# Fitting an antibody to a polar loop on DnaK

A loop rich in glycine, threonine and glutamate poses a chemical problem: it offers little hydrophobic surface, and any polar group that a binder strips of water needs a new partner. Here such a loop, flanked by helices, is the site on a sequence assigned to the molecular chaperone DnaK from Ectobacillus.

Target: MDTATIYFDIRQELELIRRELRARLAQEQHQMYFMETSVELFGPVLTEEEAKRRTVLQHIQEDLKDVELALCKMDNGTYGVCEETGQTLSLRQLHIMPTARTMNELLYQRLQSV

Starting antibody Fv: VH: QVQLQQPGAELVKPGASVKLSCKASGYTFTGFWMHWVKQRPGRGLEWIGRINPDKGKTAYNEKFKSKATLTVDKPSSTAYMALSSLTSADSAVYYCARLQFIPGPAGDYWGQGTTLTVSS VL: QAVVTQESALTTSPGETVTLTCRSSTGPVTEDNHPNWVQEKPDHLFTGLIGGTDSRFPGVPARFSGSLIGDKAALTITGGQTEDEAIYFCALELDNDIVFGGGTKLTVL

Modelled complex:
């Protein structure tokens, strides 16, 4: 109950992102399937374009995994704790990076955004 | 129901080592950090350290880094604290605890404590 | 070498409101120190009360509330009861450490 109240806005954002990533994943998987089938029917792989799409697909899968983990942690009450040190991540830090798992991710994010 | 089971007492001689156990049940053991706390009469509570059972990451109070070693056994959902080179100053009650410092649906749970007596 | 300081002892009566405080030697206590309150009753029975400054854990009576008052964390027992006679510890997250206060012995007469 209290997790839903305190992290309510963050959870809503993560759920929206999850829905959008799932839709993109399905579209990219369909396009990869079509591209792979075309190689078998029409000759050699379109190597540069296929590599770009595989990279996009991989990033979507990684982002979705991070979002699903954050939502799972909210459900079981472990959200917002550094996996490496056990230190608590502040609410402000989690608004900046809702999928953060460690303090180092937050420090790296600060340096890059400056 | 969350439970943290600890043996009630341990009697050891100075200079020896001991391994204290804490068997967890009623929750996903690998999802939560396990803390260890020392209590001596008249001295309150001292935080010893914590361990993440998932990957074995630890953090220690500097005062206890050379004294305590935290480990887990995932299959048995059991946390351990080894104490080395025991002296009479190590006589105390030792607790394992699942502590929550953030707002959320998970609560704090404490073991009943193990009374360690270091005596000749 | 941070020290967390609590009142050594307080006395109250049934139905009265009492406030326990928790101060840090390193500076003002803020939300980022995540004050946690725990109750110890006889035979080493520890019951968590509050985490994250003001969040009551499941099953904790509504008469217990947490807050920040000035530079300190506070535990308020509104309408105290005889079973609230216990030792109360606060804990603060200070840098990489958890630091417990010395505990407050609450007597209910």

All structures and binding outcomes are computational estimates, and none has been measured. Each step modifies the baseline, the best design so far. Numbering is sequential along each chain, and residues without a heavy-chain or light-chain label belong to the target.

## Around the T85–Q87 stretch

When heavy-chain R50Y and light-chain D32T are modeled in step 1, the complex is greatly destabilized. The arginine had hydrogen-bonded to the T85 backbone and rested against G86, while the aspartate had no lasting contact. No reliable pose emerges, so the lost arginine is only a suspect.

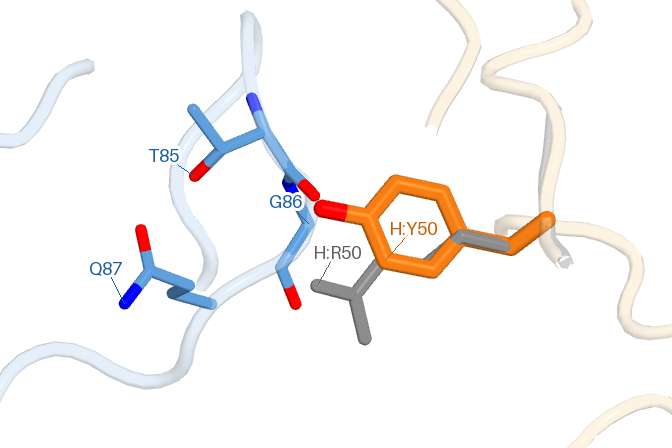
Heavy-chain R50Y, overlaid on the earlier pose near T85, G86 and Q87, with the old side chain gray, the new orange and target residues blue. These views use one predicted model apiece and draw its polar contacts as dashes; some don't hold up in repeat predictions, and the text doesn't count them.

Step 2 pairs heavy-chain D108T with light-chain D95G, and the binder is predicted to stick more tightly. Heavy-chain 108 makes no steady contact either way, and light-chain 95 keeps its backbone hydrogen bond to Q87. Elsewhere, heavy-chain I102 gains I6 and Y7, and heavy-chain K55 leaves the like-charged R101, though heavy-chain W33 loses C82 and E83. Shedding two carboxylates may suit this acidic loop. Both substitutions enter the baseline.

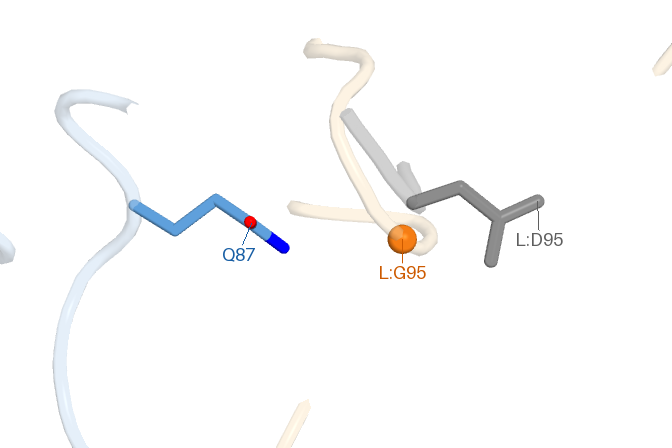
Light-chain D95G beside Q87.

The predicted effect of heavy-chain R50T with light-chain N96Q in step 3 is a large reduction in binding. Threonine is probably too short to replace arginine's bond to T85, and glutamine lengthens a side chain that lay against Q87. Without a credible pose, their effects cannot be separated.

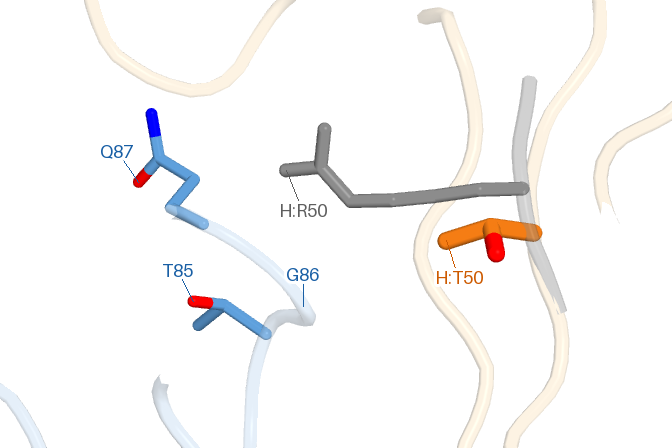
Heavy-chain R50T near T85, G86 and Q87.

## The loop's flanks and the neighboring helices

Upon heavy-chain P103K and light-chain G95N in step 4, the complex is expected to form far less readily. The proline had touched T3, and the glycine had bonded to Q87. No dependable structure results, but trading a rigid ring for a flexible, charged chain may unsettle CDR-H3.

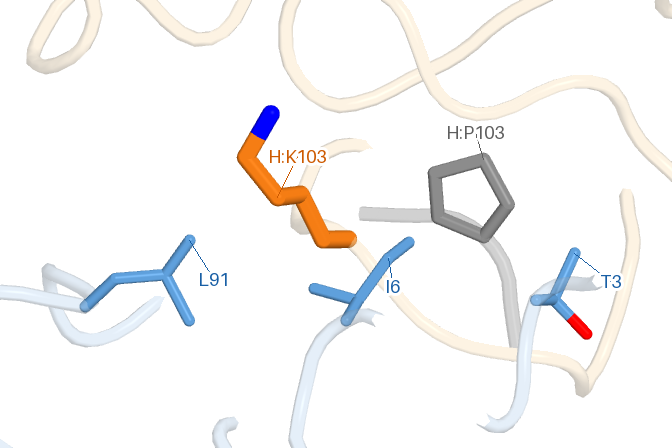
Heavy-chain P103K, overlaid on the earlier pose near T3, I6 and L91.

With heavy-chain K57Q and light-chain D32P in step 5, modeled association deteriorates. Glutamine stays against E84 and adds a hydrogen bond to the E83 backbone. Proline, however, gives up the aspartate's salt bridge to R92, and light-chain E93 loses packing on T88. The new bond apparently cannot cover these losses.

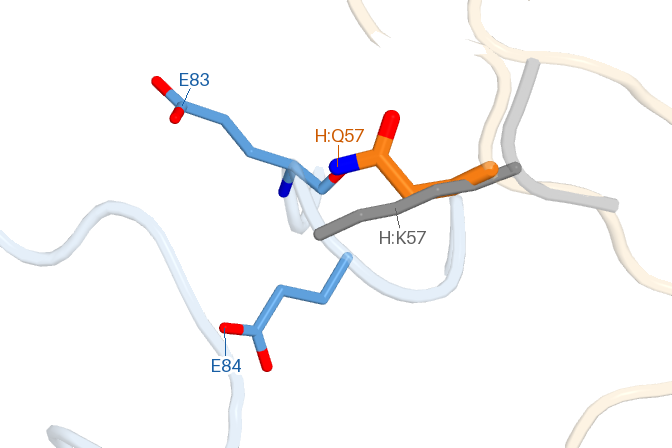
Heavy-chain K57Q beside E83 and E84.

The step 6 binder, with heavy-chain R50T and I102Y, should bind far less avidly than the baseline. It surrenders both the arginine at T85 and the isoleucine against I6, Y7 and T88, and cannot be placed with confidence. Three different pairs lacking heavy-chain R50 now share this result, implicating the arginine without isolating it.

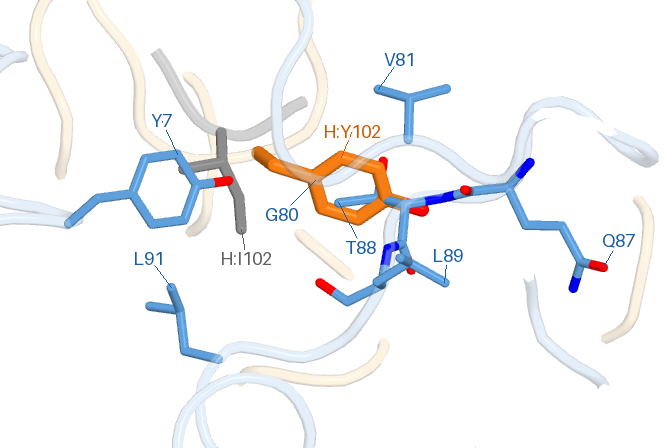
Heavy-chain I102Y, overlaid on the earlier pose near Y7, G80, T88 and L91.

When heavy-chain G31P and I102M are modeled in step 7, the complex is stabilized. Proline only grazes T78, as glycine did. Methionine gives up I6, keeps Y7 and T88, and reaches G80 and L91. Heavy-chain F101 now meets T88, and heavy-chain P103 meets Y7 and L91, although heavy-chain N52 loses its bond to E83. An unbranched, flexible hydrophobe plausibly fits this patch better, but the proline may also contribute. Both join the baseline.

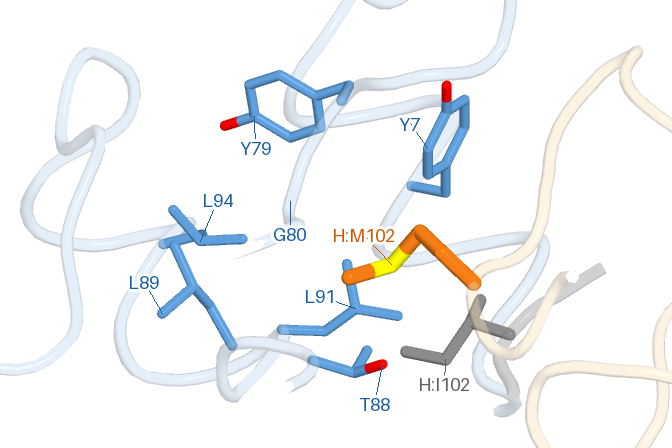
Heavy-chain I102M among Y7, G80, T88 and L91.

Step 8 brings heavy-chain A59V and P105Y, and the binder is predicted to stick about as before. Valine makes fuller contact with T85, while tyrosine exchanges proline's contact with G77 for F8. Heavy-chain K57 loses a salt bridge to E84, perhaps offsetting the added packing. The baseline stands.

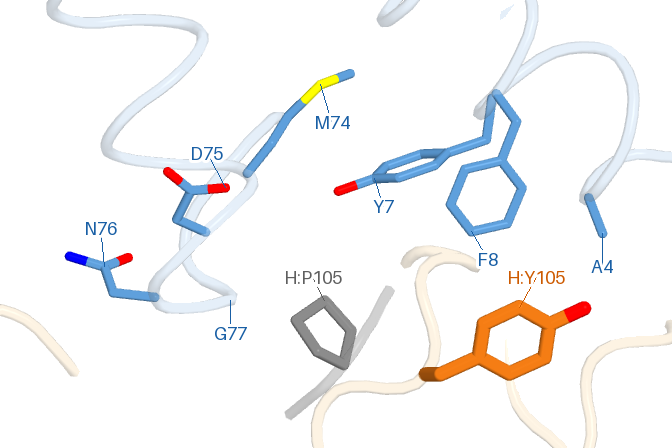
Heavy-chain P105Y near Y7, F8 and G77.

## The heavy-chain and light-chain CDR1 loops

In step 9, the computed effect of heavy-chain F32V with W33I is a sharp reduction in binding. The phenylalanine had covered T78, and the tryptophan E84, T85 and G86. Smaller, branched side chains probably cannot replace these broad rings against a loop, though no trustworthy pose is available to confirm it.

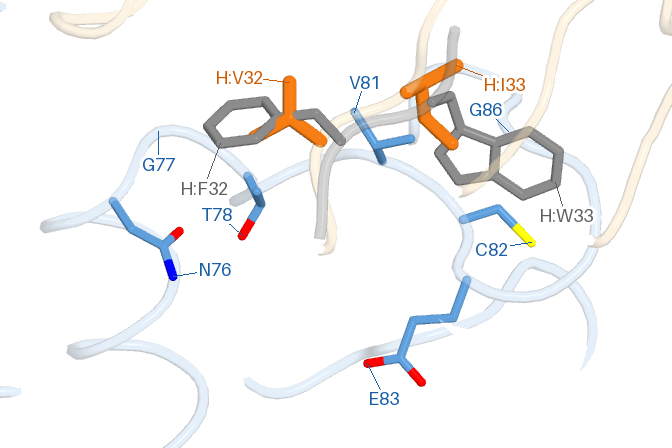
Heavy-chain W33I and F32V near T78, E83 and G86.

Upon heavy-chain A59S and light-chain D32E in step 10, the modeled complex forms about as readily. Serine, like alanine, merely brushes T85. Glutamate preserves the hydrogen bond that aspartate makes to S90 in this baseline and adds some packing. The chemistry changes little, and neither substitution is kept.

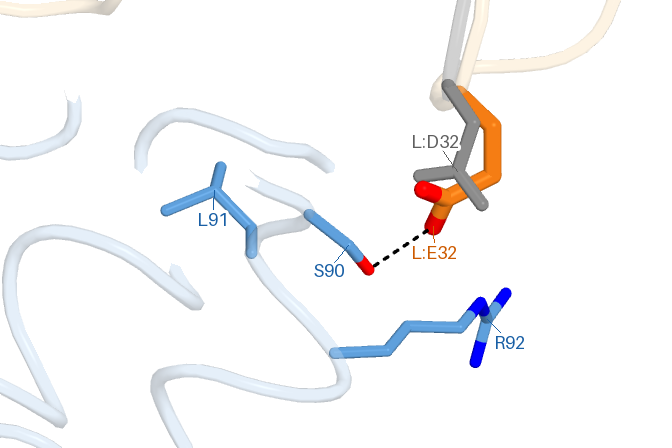
Light-chain D32E beside S90, L91 and R92.

## CDR-H3 between Y7 and T88

With heavy-chain M102Q and A106G in step 11, predicted association weakens. Glutamine bonds to the G77 backbone and touches V81, abandoning all of methionine's partners. Glycine retains little of alanine's contact with G77, and heavy-chain Q100 loses its own bond there. The new hydrogen bond seems to replace an existing one while hydrophobic packing is lost.

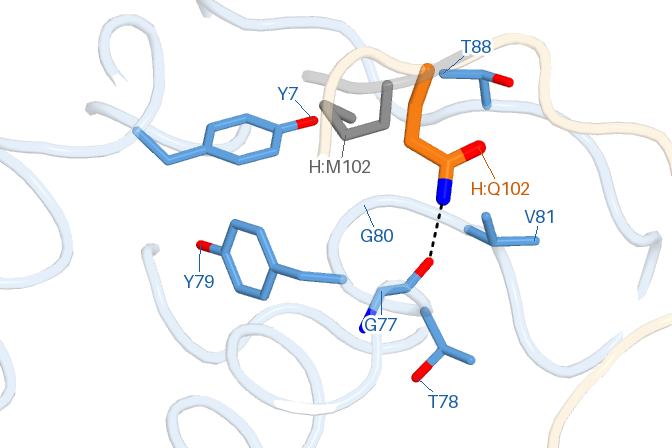
Heavy-chain M102Q near Y7, G77, V81 and T88.

The binder with heavy-chain F101K and light-chain D32T, step 12, should bind much less avidly. Lysine scarcely reaches T88, where phenylalanine had packed, and threonine drops the bond to S90. The pose shifts, and heavy-chain M102 leaves Y7, G80 and L91. The damage thus extends beyond the substituted positions.

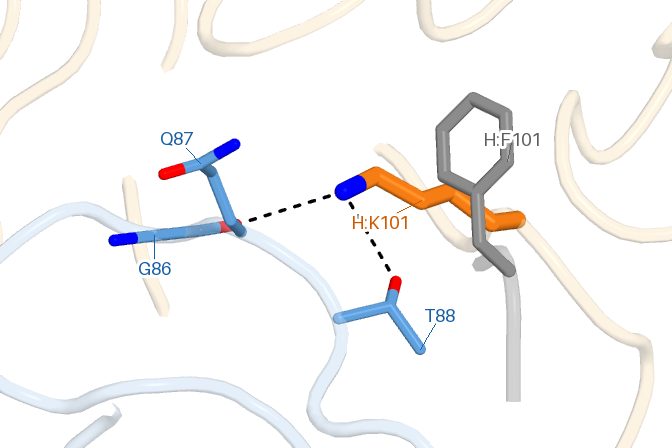
Heavy-chain F101K near G86, Q87 and T88.

When heavy-chain P103G and G104A are modeled in step 13, the complex is destabilized. Proline had packed against T3, Y7 and L91, whereas glycine only skims T3 and I6. Alanine swaps a faint contact with Y7 for one with T3. Heavy-chain F101 and M102 also lose contacts, suggesting that the proline–glycine pair shapes the loop for its neighbors.

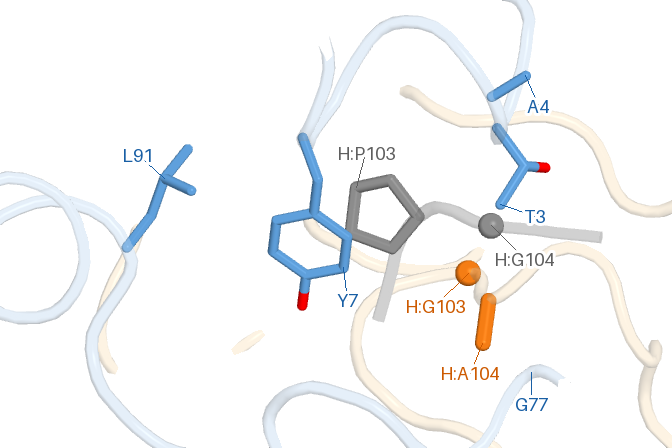
Heavy-chain P103G and G104A near T3, Y7 and L91.

## Along the rim and the T88–L91 stretch

Step 14 combines light-chain H34Y and G95E, and the binder is predicted to stick less tightly. Tyrosine trades histidine's bond to the T88 backbone for bonds to the L89 and L91 backbones, with wider packing. But the bond from light-chain 95 to Q87 disappears, as does that from heavy-chain Q100 to G77. More contacts at one residue need not improve the whole interface.

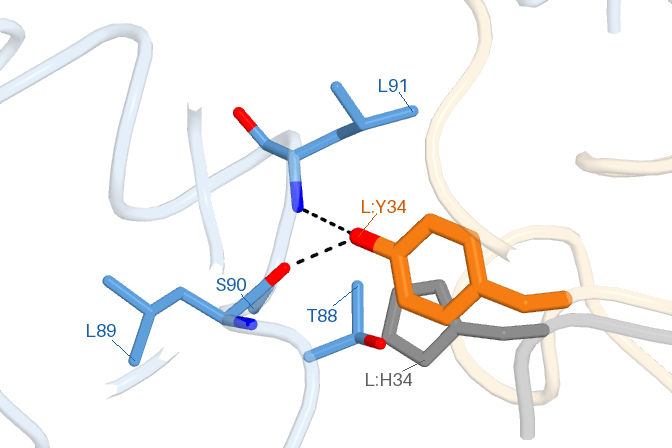
Light-chain H34Y along T88, L89, S90 and L91.

For heavy-chain F32Y with light-chain G95L in step 15, the predicted effect is neutral. Tyrosine keeps a ring on T78 and adds a hydrogen bond to the N76 backbone, with no evident net gain. Leucine preserves the backbone bond to Q87, so that bond does not require glycine. The baseline is unchanged.

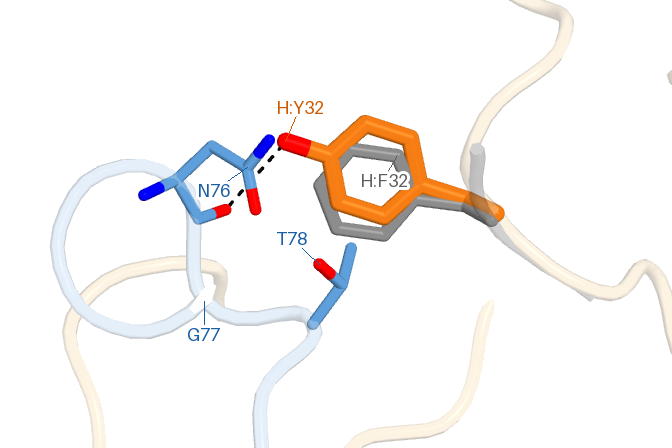
Heavy-chain F32Y beside N76, G77 and T78.

Upon heavy-chain K57H and M102Y in step 16, the complex is expected to form less readily. Histidine touches E84 but loses lysine's salt bridge. Tyrosine keeps Y7 and T88 and gains I6, yet misses G80 and L91, while heavy-chain P103 loses its packing. The rigid ring may be too bulky for this patch.

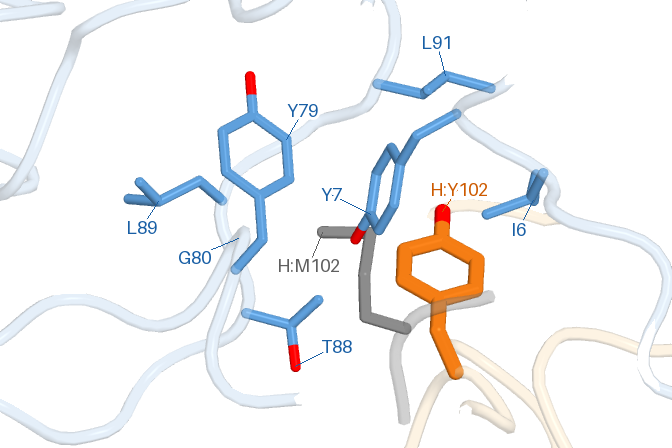
Heavy-chain M102Y among I6, Y7, T88 and L91.

With heavy-chain F101M and light-chain E93Y in step 17, computed association deteriorates severely, leaving no convincing pose. Both original residues had packed on T88, and the glutamate also hydrogen-bonded to its backbone and side chain. Tyrosine is unlikely to reproduce that carboxylate's bonds, but losing the phenylalanine could matter too.

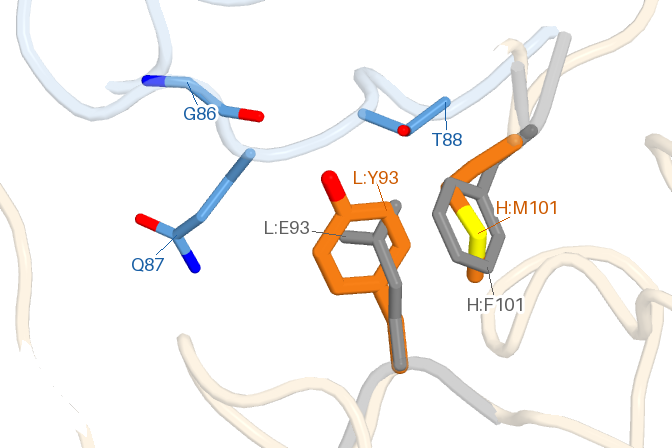
Light-chain E93Y and heavy-chain F101M, overlaid on the earlier pose near G86, Q87 and T88.

## What the site asks of a binder

The best design is that of step 7, carrying heavy-chain G31P, I102M and D108T and light-chain D95G. It has a confidently modeled interface and is predicted to bind far better than the starting antibody.

Its sequence: VH: QVQLQQPGAELVKPGASVKLSCKASGYTFTPFWMHWVKQRPGRGLEWIGRINPDKGKTAYNEKFKSKATLTVDKPSSTAYMALSSLTSADSAVYYCARLQFMPGPAGTYWGQGTTLTVSS VL: QAVVTQESALTTSPGETVTLTCRSSTGPVTEDNHPNWVQEKPDHLFTGLIGGTDSRFPGVPARFSGSLIGDKAALTITGGQTEDEAIYFCALELGNDIVFGGGTKLTVL

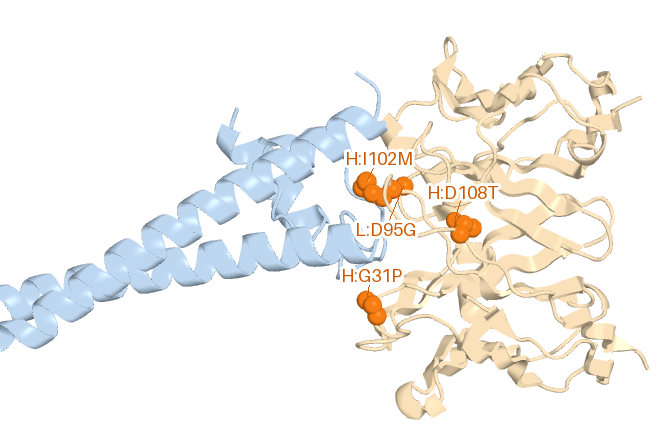
The whole complex, with the target pale blue, the binder pale orange and side chains that differ from the start as orange spheres.

Because the substitutions come in pairs, each position's role remains an inference. Along the loop, the predictions favor polar partners and broad rings: heavy-chain R50 bonding to the T85 backbone, light-chain E93 and H34 bonding to T88, and heavy-chain aromatics at 32 and 33 covering T78 and E84–G86. At the edges they favor a positive heavy-chain 57 by E84 and an acidic light-chain 32 by S90 and R92.

Across Y7, T88 and L91, they favor a hydrophobic CDR-H3, with heavy-chain F101, flexible M102 and rigid P103. They disfavor lysine, glutamine or tyrosine at the positions tried in that trio, shrinking the CDR-H1 rings, and an acid at light-chain 95. Above all, they discourage buying a new hydrogen bond at the cost of established packing or a salt bridge.